# Mutating a minibinder against a Providencia GCN5 family acetyltransferase

The binder covered a surface of this Providencia GCN5 family acetyltransferase built mostly from β-strands and their adjoining loops. Methionine, isoleucine, valine and tyrosine offered places for nonpolar packing, among charged side chains and backbone groups available for hydrogen bonding.

Target sequence: MKVRLAVISEAERLWFIRNQAIRVGCHESYAQEIIKAWTPDKMPDFYRENIIEHPFFVTVDDDDIPIATGSFDTKRNTFDTIFTLPEYFKSGSGSLIVNALKQEAKRRNVKQLMLKSALNAETFYHRHGFVSIGPVNHYSVLVGKDIPCIGMVLSL

Starting binder, 90 residues: MVKPVDFTGMTPEEAQAVFFRDYLNAGSAAERRKAQGEPNSGFISAADVRALRDALASIEALGKQITPSPQFSRMLEEDLREALAEERRQ

Predicted starting complex, target first:
């Protein structure tokens, strides 16, 4: 497994990874109506723009097929869209993404990183040195409302 | 909208947590405005930036140290500049 920048032609694959990660990883932490609205099969146009607008990384298997994602919002110094295919949970593929994002932040001389963790992912980020700073909201255009999350901070 | 906070009696960790939570929520509000097609999309509002700057000043005046990077402070100033420019276009 290795990490590289995503290419735009992979957008549908990355959308699939996102939806599988949310459906499987988040289903016990959020109501099913939220999970369903949050994971439409049709990729929205704004998702393709997000891949272009920010550094967007993928972990790939031996056949160069993406299995995990993560992006770095350079305007807010936040990590976003960190998702792993469920069959690759505990394989280290998500950790490769977080490490690549930390290195990208270090190259940019960023001293403090933030993220909004899904309720079920807090322990994963703790293992990467993030500290919880309490409840925050993530606005989802797909759901049409704020989704409760946990704010987290890492000093570099 | 970021609201004024009384930081008296908070530890530095508590004050930092409140400040960064407010920053993250202000960013979510900016994304809501972007998704709704409103002007000033993608930027924290001028009102929220001013509130965040006031919060930092209040924390510092009470002797509670938080360590925002110089880059983070520049990001807030850029947000304010963009928010004010957008207000003029309205």
């Amino acid at each position: 497994m290795k990490v590289r920048l995503a290419v735009i032609s992979e957008a549908e694959r990355l959308w699939f990874i996102r939806n599988q990660a949310i459906r499987v990883g988040c289903h016990e932490s959020y109501a099913q109506e939220i999970i369903k609205a949050w994971t439409p099969d049709k990729m929205p146009d704004f998702y393709r723009e997000n891949i272009i607008e920010h550094p967007f990384f993928v972990t790939v298997d031996d056949d160069d097929i993406p299995i995990a994602t993560g992006s770095f919002d350079t305007k807010r110094n936040t990590f976003d869209t960190i998702f792993t295919l469920p069959e690759y949970f505990k394989s280290g593929s998500g950790s490769l993404i977080v490490n690549a994002l930390k290195q990208e932040a270090k190259r940019r001389n960023v001293k403090q990183l933030m993220l909004k963790s899904a309720l079920n992912a807090e322990t994963f980020y703790h293992r990467h040195g993030f500290v919880s700073i309490g409840p925050v909201n993530h606005y989802s255009v797909l759901v049409g409302k704020d989704i409760p999350c946990i704010g987290m901070v890492l000093s570099l | 909208m970021v609201k004024p906070v009384d930081f008296t009696g908070m530890t530095p960790e508590e004050a930092q947590a409140v400040f960064f939570r407010d920053y993250l929520n202000a960013g979510s509000a900016a994304e809501r405005r972007k998704a709704q097609g409103e002007p000033n999309s993608g930027f924290i509002s001028a009102a929220d930036v001013r509130a965040l700057r006031d919060a930092l000043a209040s924390i510092e005046a009470l002797g509670k140290q938080i360590t925002p990077s110089p880059q983070f402070s520049r990001m807030l100033e850029e947000d304010l500049r963009e928010a004010l420019a957008e207000e003029r276009r309205q």

All binding verdicts were calculated from the interfaces of predicted structures, with nothing measured. Residues belong to the binder unless marked as the target's.

## Q36K

Q36K, in helix 1, left the modelled interaction about as strong as in the starting design. Neither glutamine nor lysine held a steady contact with the target, so the added charge apparently found no partner. The starting design was retained.

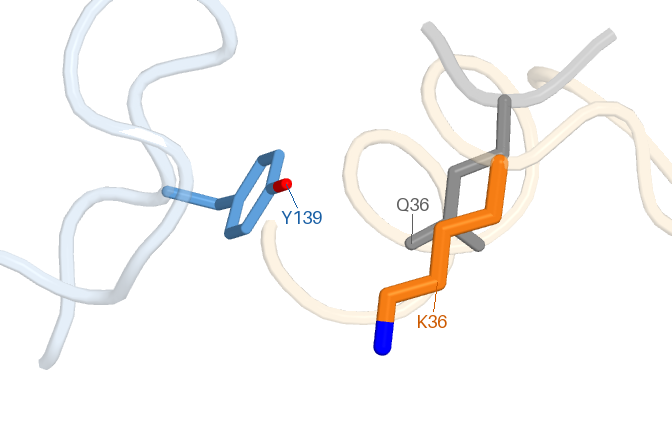
Q36K near target Y139, with the old side chain in gray, the new one in orange and the target in blue. Throughout, dashed lines are the polar contacts of just the one model drawn; a bond that most other predictions lack is treated as absent in the text.

## A35L

A35L, also in helix 1, was computed to be strongly unfavorable. Alanine had rested against target Y139 and V141, whereas the leucine variant could not be placed reliably on the target. The site may have lacked room for a larger side chain, and alanine stayed.

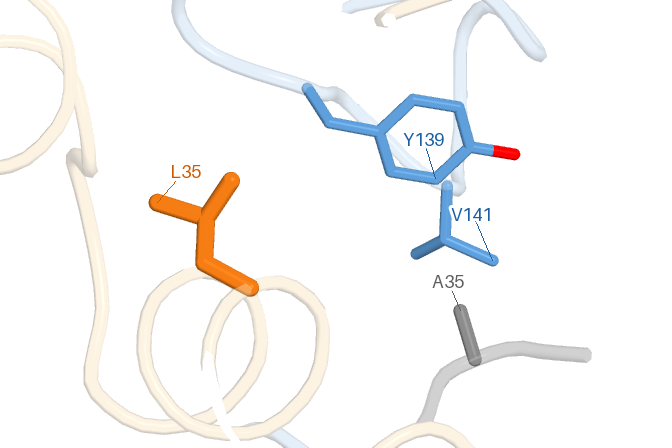
A35L overlaid on the earlier design's pose, beside target Y139 and V141.

## P68G

With P68G, in the loop before helix 3, the modelled interaction got stronger. Proline had only grazed target Q112, and glycine grazed target K111 and Q112, while neighboring T67 gained packing against target Q112. Removing the rigid proline ring may have let the loop settle more comfortably. This variant became the best design so far.

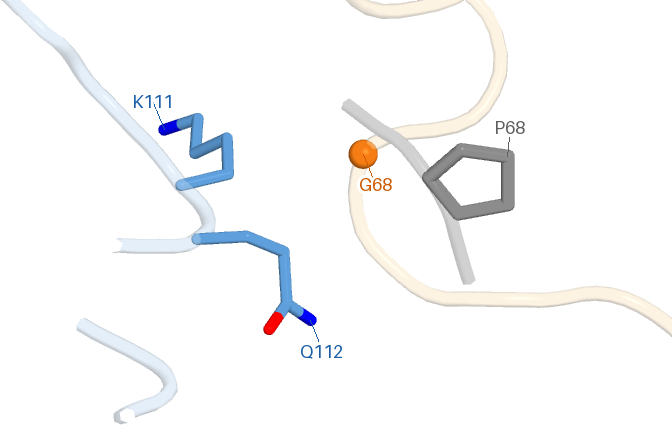
P68G with target K111 and Q112.

## T11S

The calculation favored the loop mutation T11S. Neither residue engaged the target steadily, and elsewhere the backbone of T67 lost its hydrogen bond to target Q112, so the contacts did not explain the gain. T11S was carried forward with P68G.

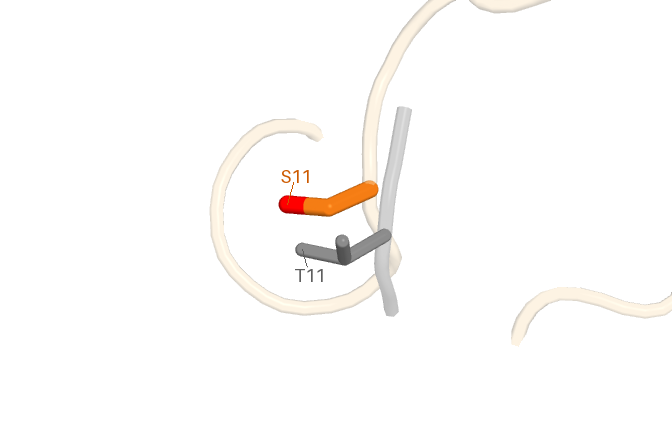
T11S, with no target residue close enough to draw.

## E38D/Q65F/D79Q/L84E

E38D/Q65F/D79Q/L84E was computed to be favorable. In helix 3, D79 had only brushed target K75, but glutamine formed a hydrogen bond to that residue's backbone. Glutamine reaches farther than aspartate and can donate a hydrogen bond, which may have suited this target loop. Loop positions 38 and 65, and position 84 in helix 3, had no lasting target contact before or after.

Elsewhere, R21 gained packing against target P135, Y23 hydrogen-bonded to the backbone of target R76, and the backbone of G27 bonded to the same arginine. No single mutation could be credited, and all four entered the best design so far.

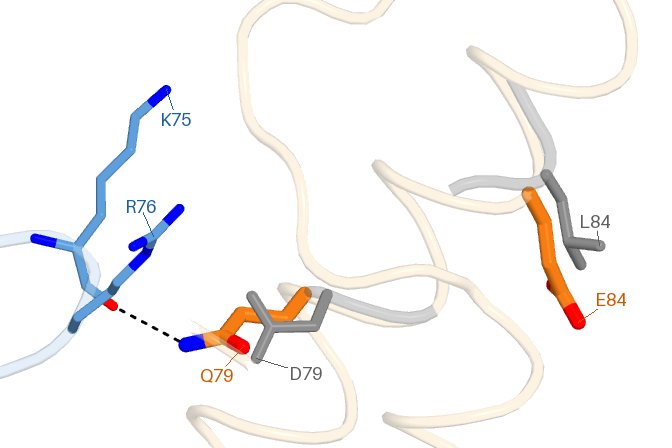
D79Q and L84E with target K75 and R76.

## A57R

A57R, in helix 2, made no appreciable difference to the calculation and was not kept. Neither side chain had a stable target contact. The packing of R21 against target P135 and of Q71 against target K111 disappeared, as did the bond from G27 to target R76, suggesting that these contacts were dispensable.

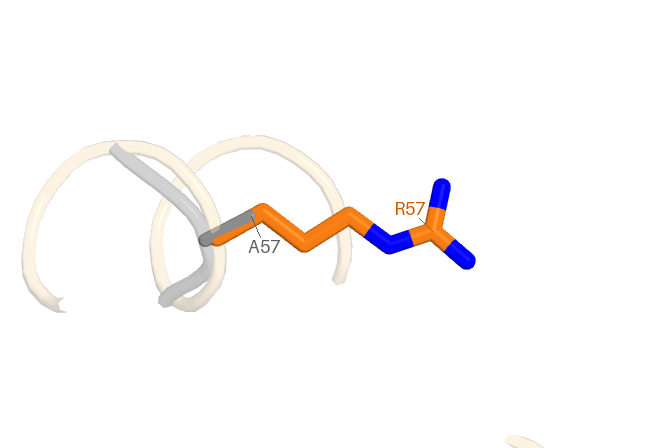
A57R, with no target residue within drawing range.

## Y23W/A35I/G42Y/M75D

The calculation heavily disfavored Y23W/A35I/G42Y/M75D. Previously, Y23 in helix 1 had lain against target R76 and M114, and A35 against target Y139 and V141. The backbone of loop residue G42 had hydrogen-bonded to target R76, while M75 in helix 3 leaned on target R76 and N77.

The variant had no trustworthy binding geometry, so its contacts could not be read. Crowding at position 35 would agree with A35L, but the changes around target R76 could also have been responsible. The set was discarded.

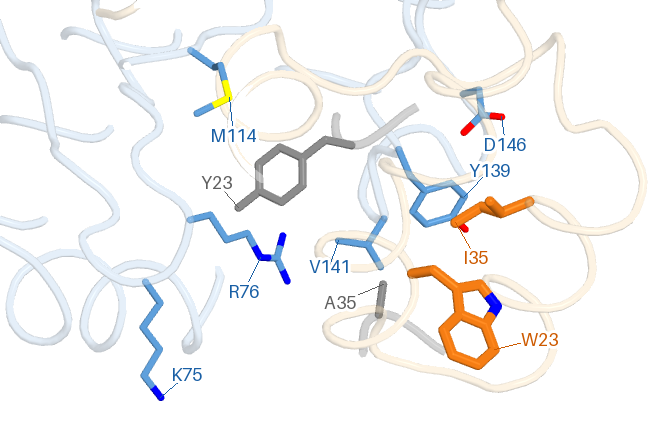
Y23W and A35I overlaid on the earlier design's pose, with target K75, R76, M114, Y139, V141 and D146.

## A17R/R32K/T67I/Q71R

The modelled interaction got weaker with A17R/R32K/T67I/Q71R. In helix 1, position 17 still touched target I133, and K32 preserved packing against target Y139 but lost arginine's salt bridge to target D146, perhaps because lysine is shorter. Loop position 67 traded packing against target S155 for a hydrogen bond from its backbone to target Q112.

In helix 3, Q71 had bonded to the backbones of target N109 and K111 and rested against target V110 and K111. Arginine engaged only target N109. R21 also lost touch with target P135. The broken salt bridge was a plausible cause, though not an isolated one, and the mutations were dropped.

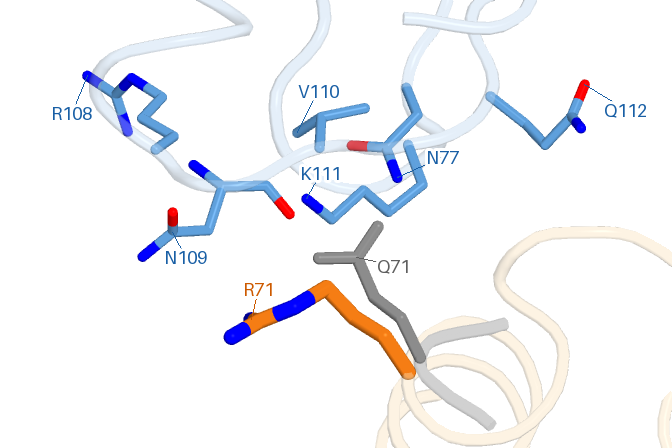
Q71R with target N77 and the target stretch from R108 to Q112.

## A17R/S45T/V49A/M75Y

A17R/S45T/V49A/M75Y was computed to be very unfavorable. Position 17 again stayed against target I133, and neither loop position 45 nor position 49 in helix 2 held a target contact before or after. Tyrosine at 75 lay against target K75, giving up methionine's packing with target R76 and N77.

Target R76 also lost its packing with Y23 and its hydrogen bond with G42, and R21 left target P135, although T67 and F72 gained contact with target Q112. The bulky ring may have disturbed the arrangement around target R76, but a cost from A17R could not be excluded. Nothing was carried forward.

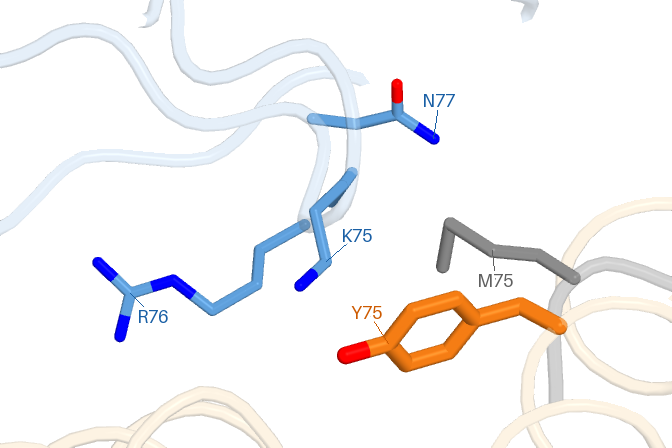
M75Y with target K75, R76 and N77.

## E78A

E78A, in helix 3, was computed to be neutral. Neither glutamate nor alanine made steady contact with the target, so trimming the side chain probably removed little of use. The best design so far kept E78.

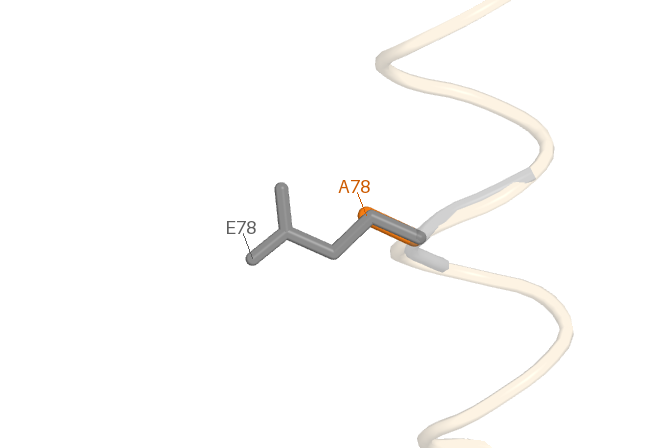
E78A, with no target residue near enough to show.

## F7Y

With F7Y, the modelled interaction was essentially unchanged. This loop position had no persistent target partner with or without the added hydroxyl, and phenylalanine was retained.

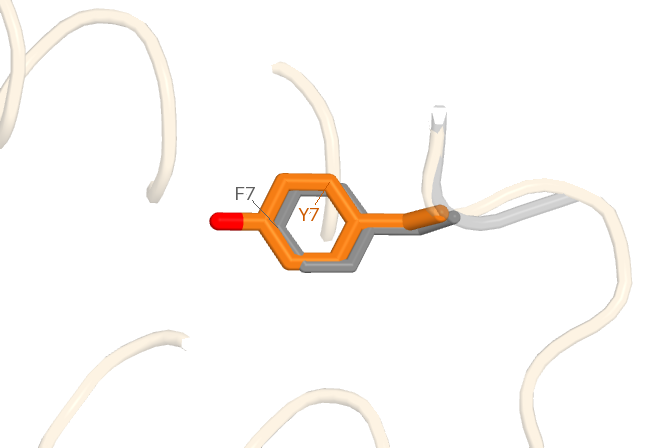
F7Y, too far from the target for any of its residues to be drawn.

## A17L/A30Q/K34R/F72Y

A17L/A30Q/K34R/F72Y was strongly disfavored by the calculation. In helix 1, L17 kept the contact with target I133, Q30 turned a glancing contact with target R76 into a hydrogen bond, and position 34 shifted its faint touch from target E53 to target E49. In helix 3, Y72 stayed against target M114 and, like T67, gained packing with target Q112.

However, R21 lost its hydrogen bond to the backbone of target I133 and its packing against target G134 and P135. The larger residue at 17, a helical turn away, may have displaced it, though this was not tested separately. The variant was rejected despite its new contacts.

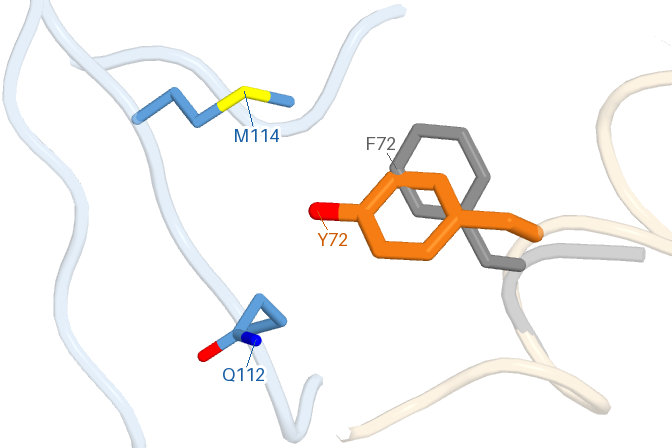
F72Y with target Q112 and M114.

## G68K

The calculation was indifferent to G68K. Glycine had skimmed target K111, whereas lysine settled against target S155. Meanwhile, Q71 lost its bonds to the backbones of target N109 and K111 and its packing with target V110. Gains and losses may have canceled, and the earlier benefit at 68 perhaps came mainly from removing proline. Glycine stayed.

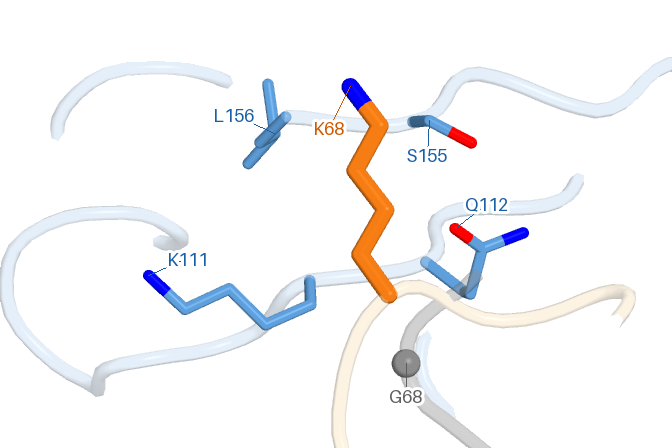
G68K with target K111, Q112, S155 and L156.

## F20L/R21M/Y23W/N25H

The modelled interaction became much weaker with F20L/R21M/Y23W/N25H, all in helix 1. L20 still met target M114 and V153 but no longer reached target Q112. M21 stayed against target I133 and G134, losing arginine's backbone hydrogen bond and its reach to target P135 and V136. W23 reproduced tyrosine's contacts, while H25 remained against target V136 without bonding to the backbone of target N137.

L24, G27 and Q71 also lost contacts, while T67 and F72 gained packing with target Q112. Methionine cannot donate arginine's hydrogen bonds, and the missing bonds to the target strand were a likely part of the cost. The set was not adopted.

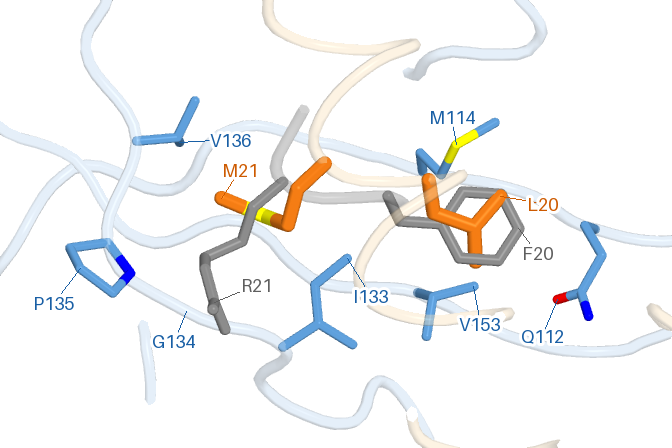
R21M and F20L with target Q112, M114, I133 through V136, and V153.

## N25Q/G68T/M75Y/Q90R

N25Q/G68T/M75Y/Q90R was computed to be markedly unfavorable. Q25 preserved the bond to the backbone of target N137 but lost packing with target V136. T68 only brushed target K111 and Q112, and terminal position 90 remained without a steady partner. Y75 again abandoned target R76 and N77 for target K75.

Contacts also vanished between R21 and target P135, G27 and target R76, and F72 and target M114. The repeated shift cast suspicion on M75Y without isolating it, and the best design so far stood.

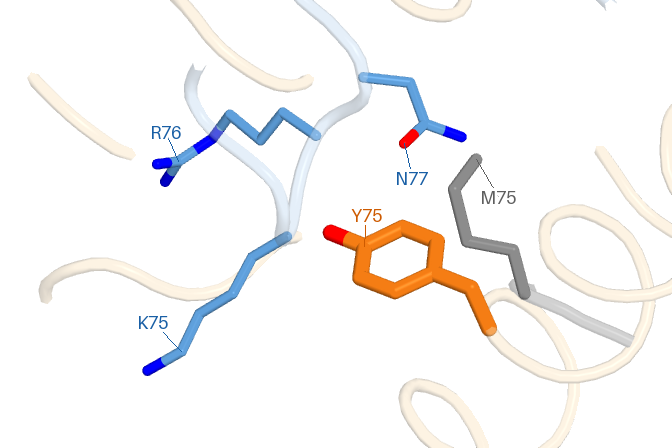
M75Y beside target K75, R76 and N77.

## N25R/G27P/S28N/Q71N

The calculation sharply disfavored N25R/G27P/S28N/Q71N. Beforehand, N25 and S28 had hydrogen-bonded to the backbone of target N137, S28 also to target K116, G27 to target R76, and Q71 to the backbones of target N109 and K111. No dependable placement emerged for the variant. Proline lacks a backbone amide hydrogen and may have distorted helix 1, while the other mutations changed the reach of hydrogen-bonding side chains. None was kept.

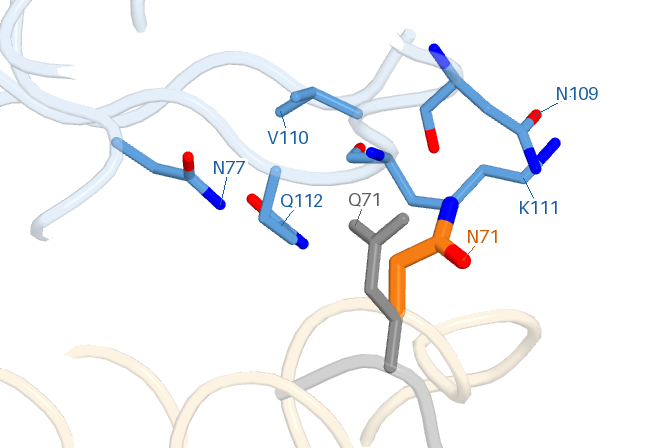
Q71N overlaid on the earlier design's pose, with target N77 and N109 through Q112.

## T11S/E38D/Q65F/P68G/D79Q/L84E

The best design overall carried T11S/E38D/Q65F/P68G/D79Q/L84E. Its interface was predicted with confidence, and its modelled interaction was far stronger than the starting design's.

Final sequence: MVKPVDFTGMSPEEAQAVFFRDYLNAGSAAERRKAQGDPNSGFISAADVRALRDALASIEALGKFITGSPQFSRMLEEQLREAEAEERRQ

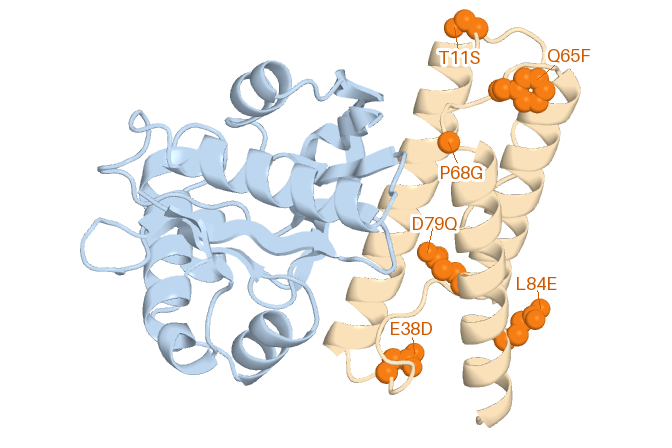
The final complex, with the target in pale blue, the binder in pale orange and side chains that differ from the start as orange spheres.

## What the predictions favored on this target

Helix 1 carried most of the predicted interface. Its packing face placed A17 against target I133, the large side chains of F20, Y23 and L24 around target M114, and small A35 against target Y139 and V141. Its polar residues supplied hydrogen bonds to the target backbone, from R21 to target I133 and from N25 and S28 to target N137. Acidic E31 and basic R32 formed salt bridges with target R76 and D146, respectively.

At the target's K75 to N77 stretch, the favored design offered backbone hydrogen bonds from G27 and G42, a flexible methionine at 75 and a hydrogen-bonding glutamine at 79. The predictions also preferred to have no proline at 68 and, for unclear reasons, favored serine at 11.

The clearest thing to avoid was bulk at 35. Variants that enlarged A17, replaced M75 or altered the hydrogen-bonding residues of helix 1 were also disfavored, though always with other mutations present. Overall, the predictions favored keeping the contact face of helix 1 intact and adjusting the loops and the rim around it.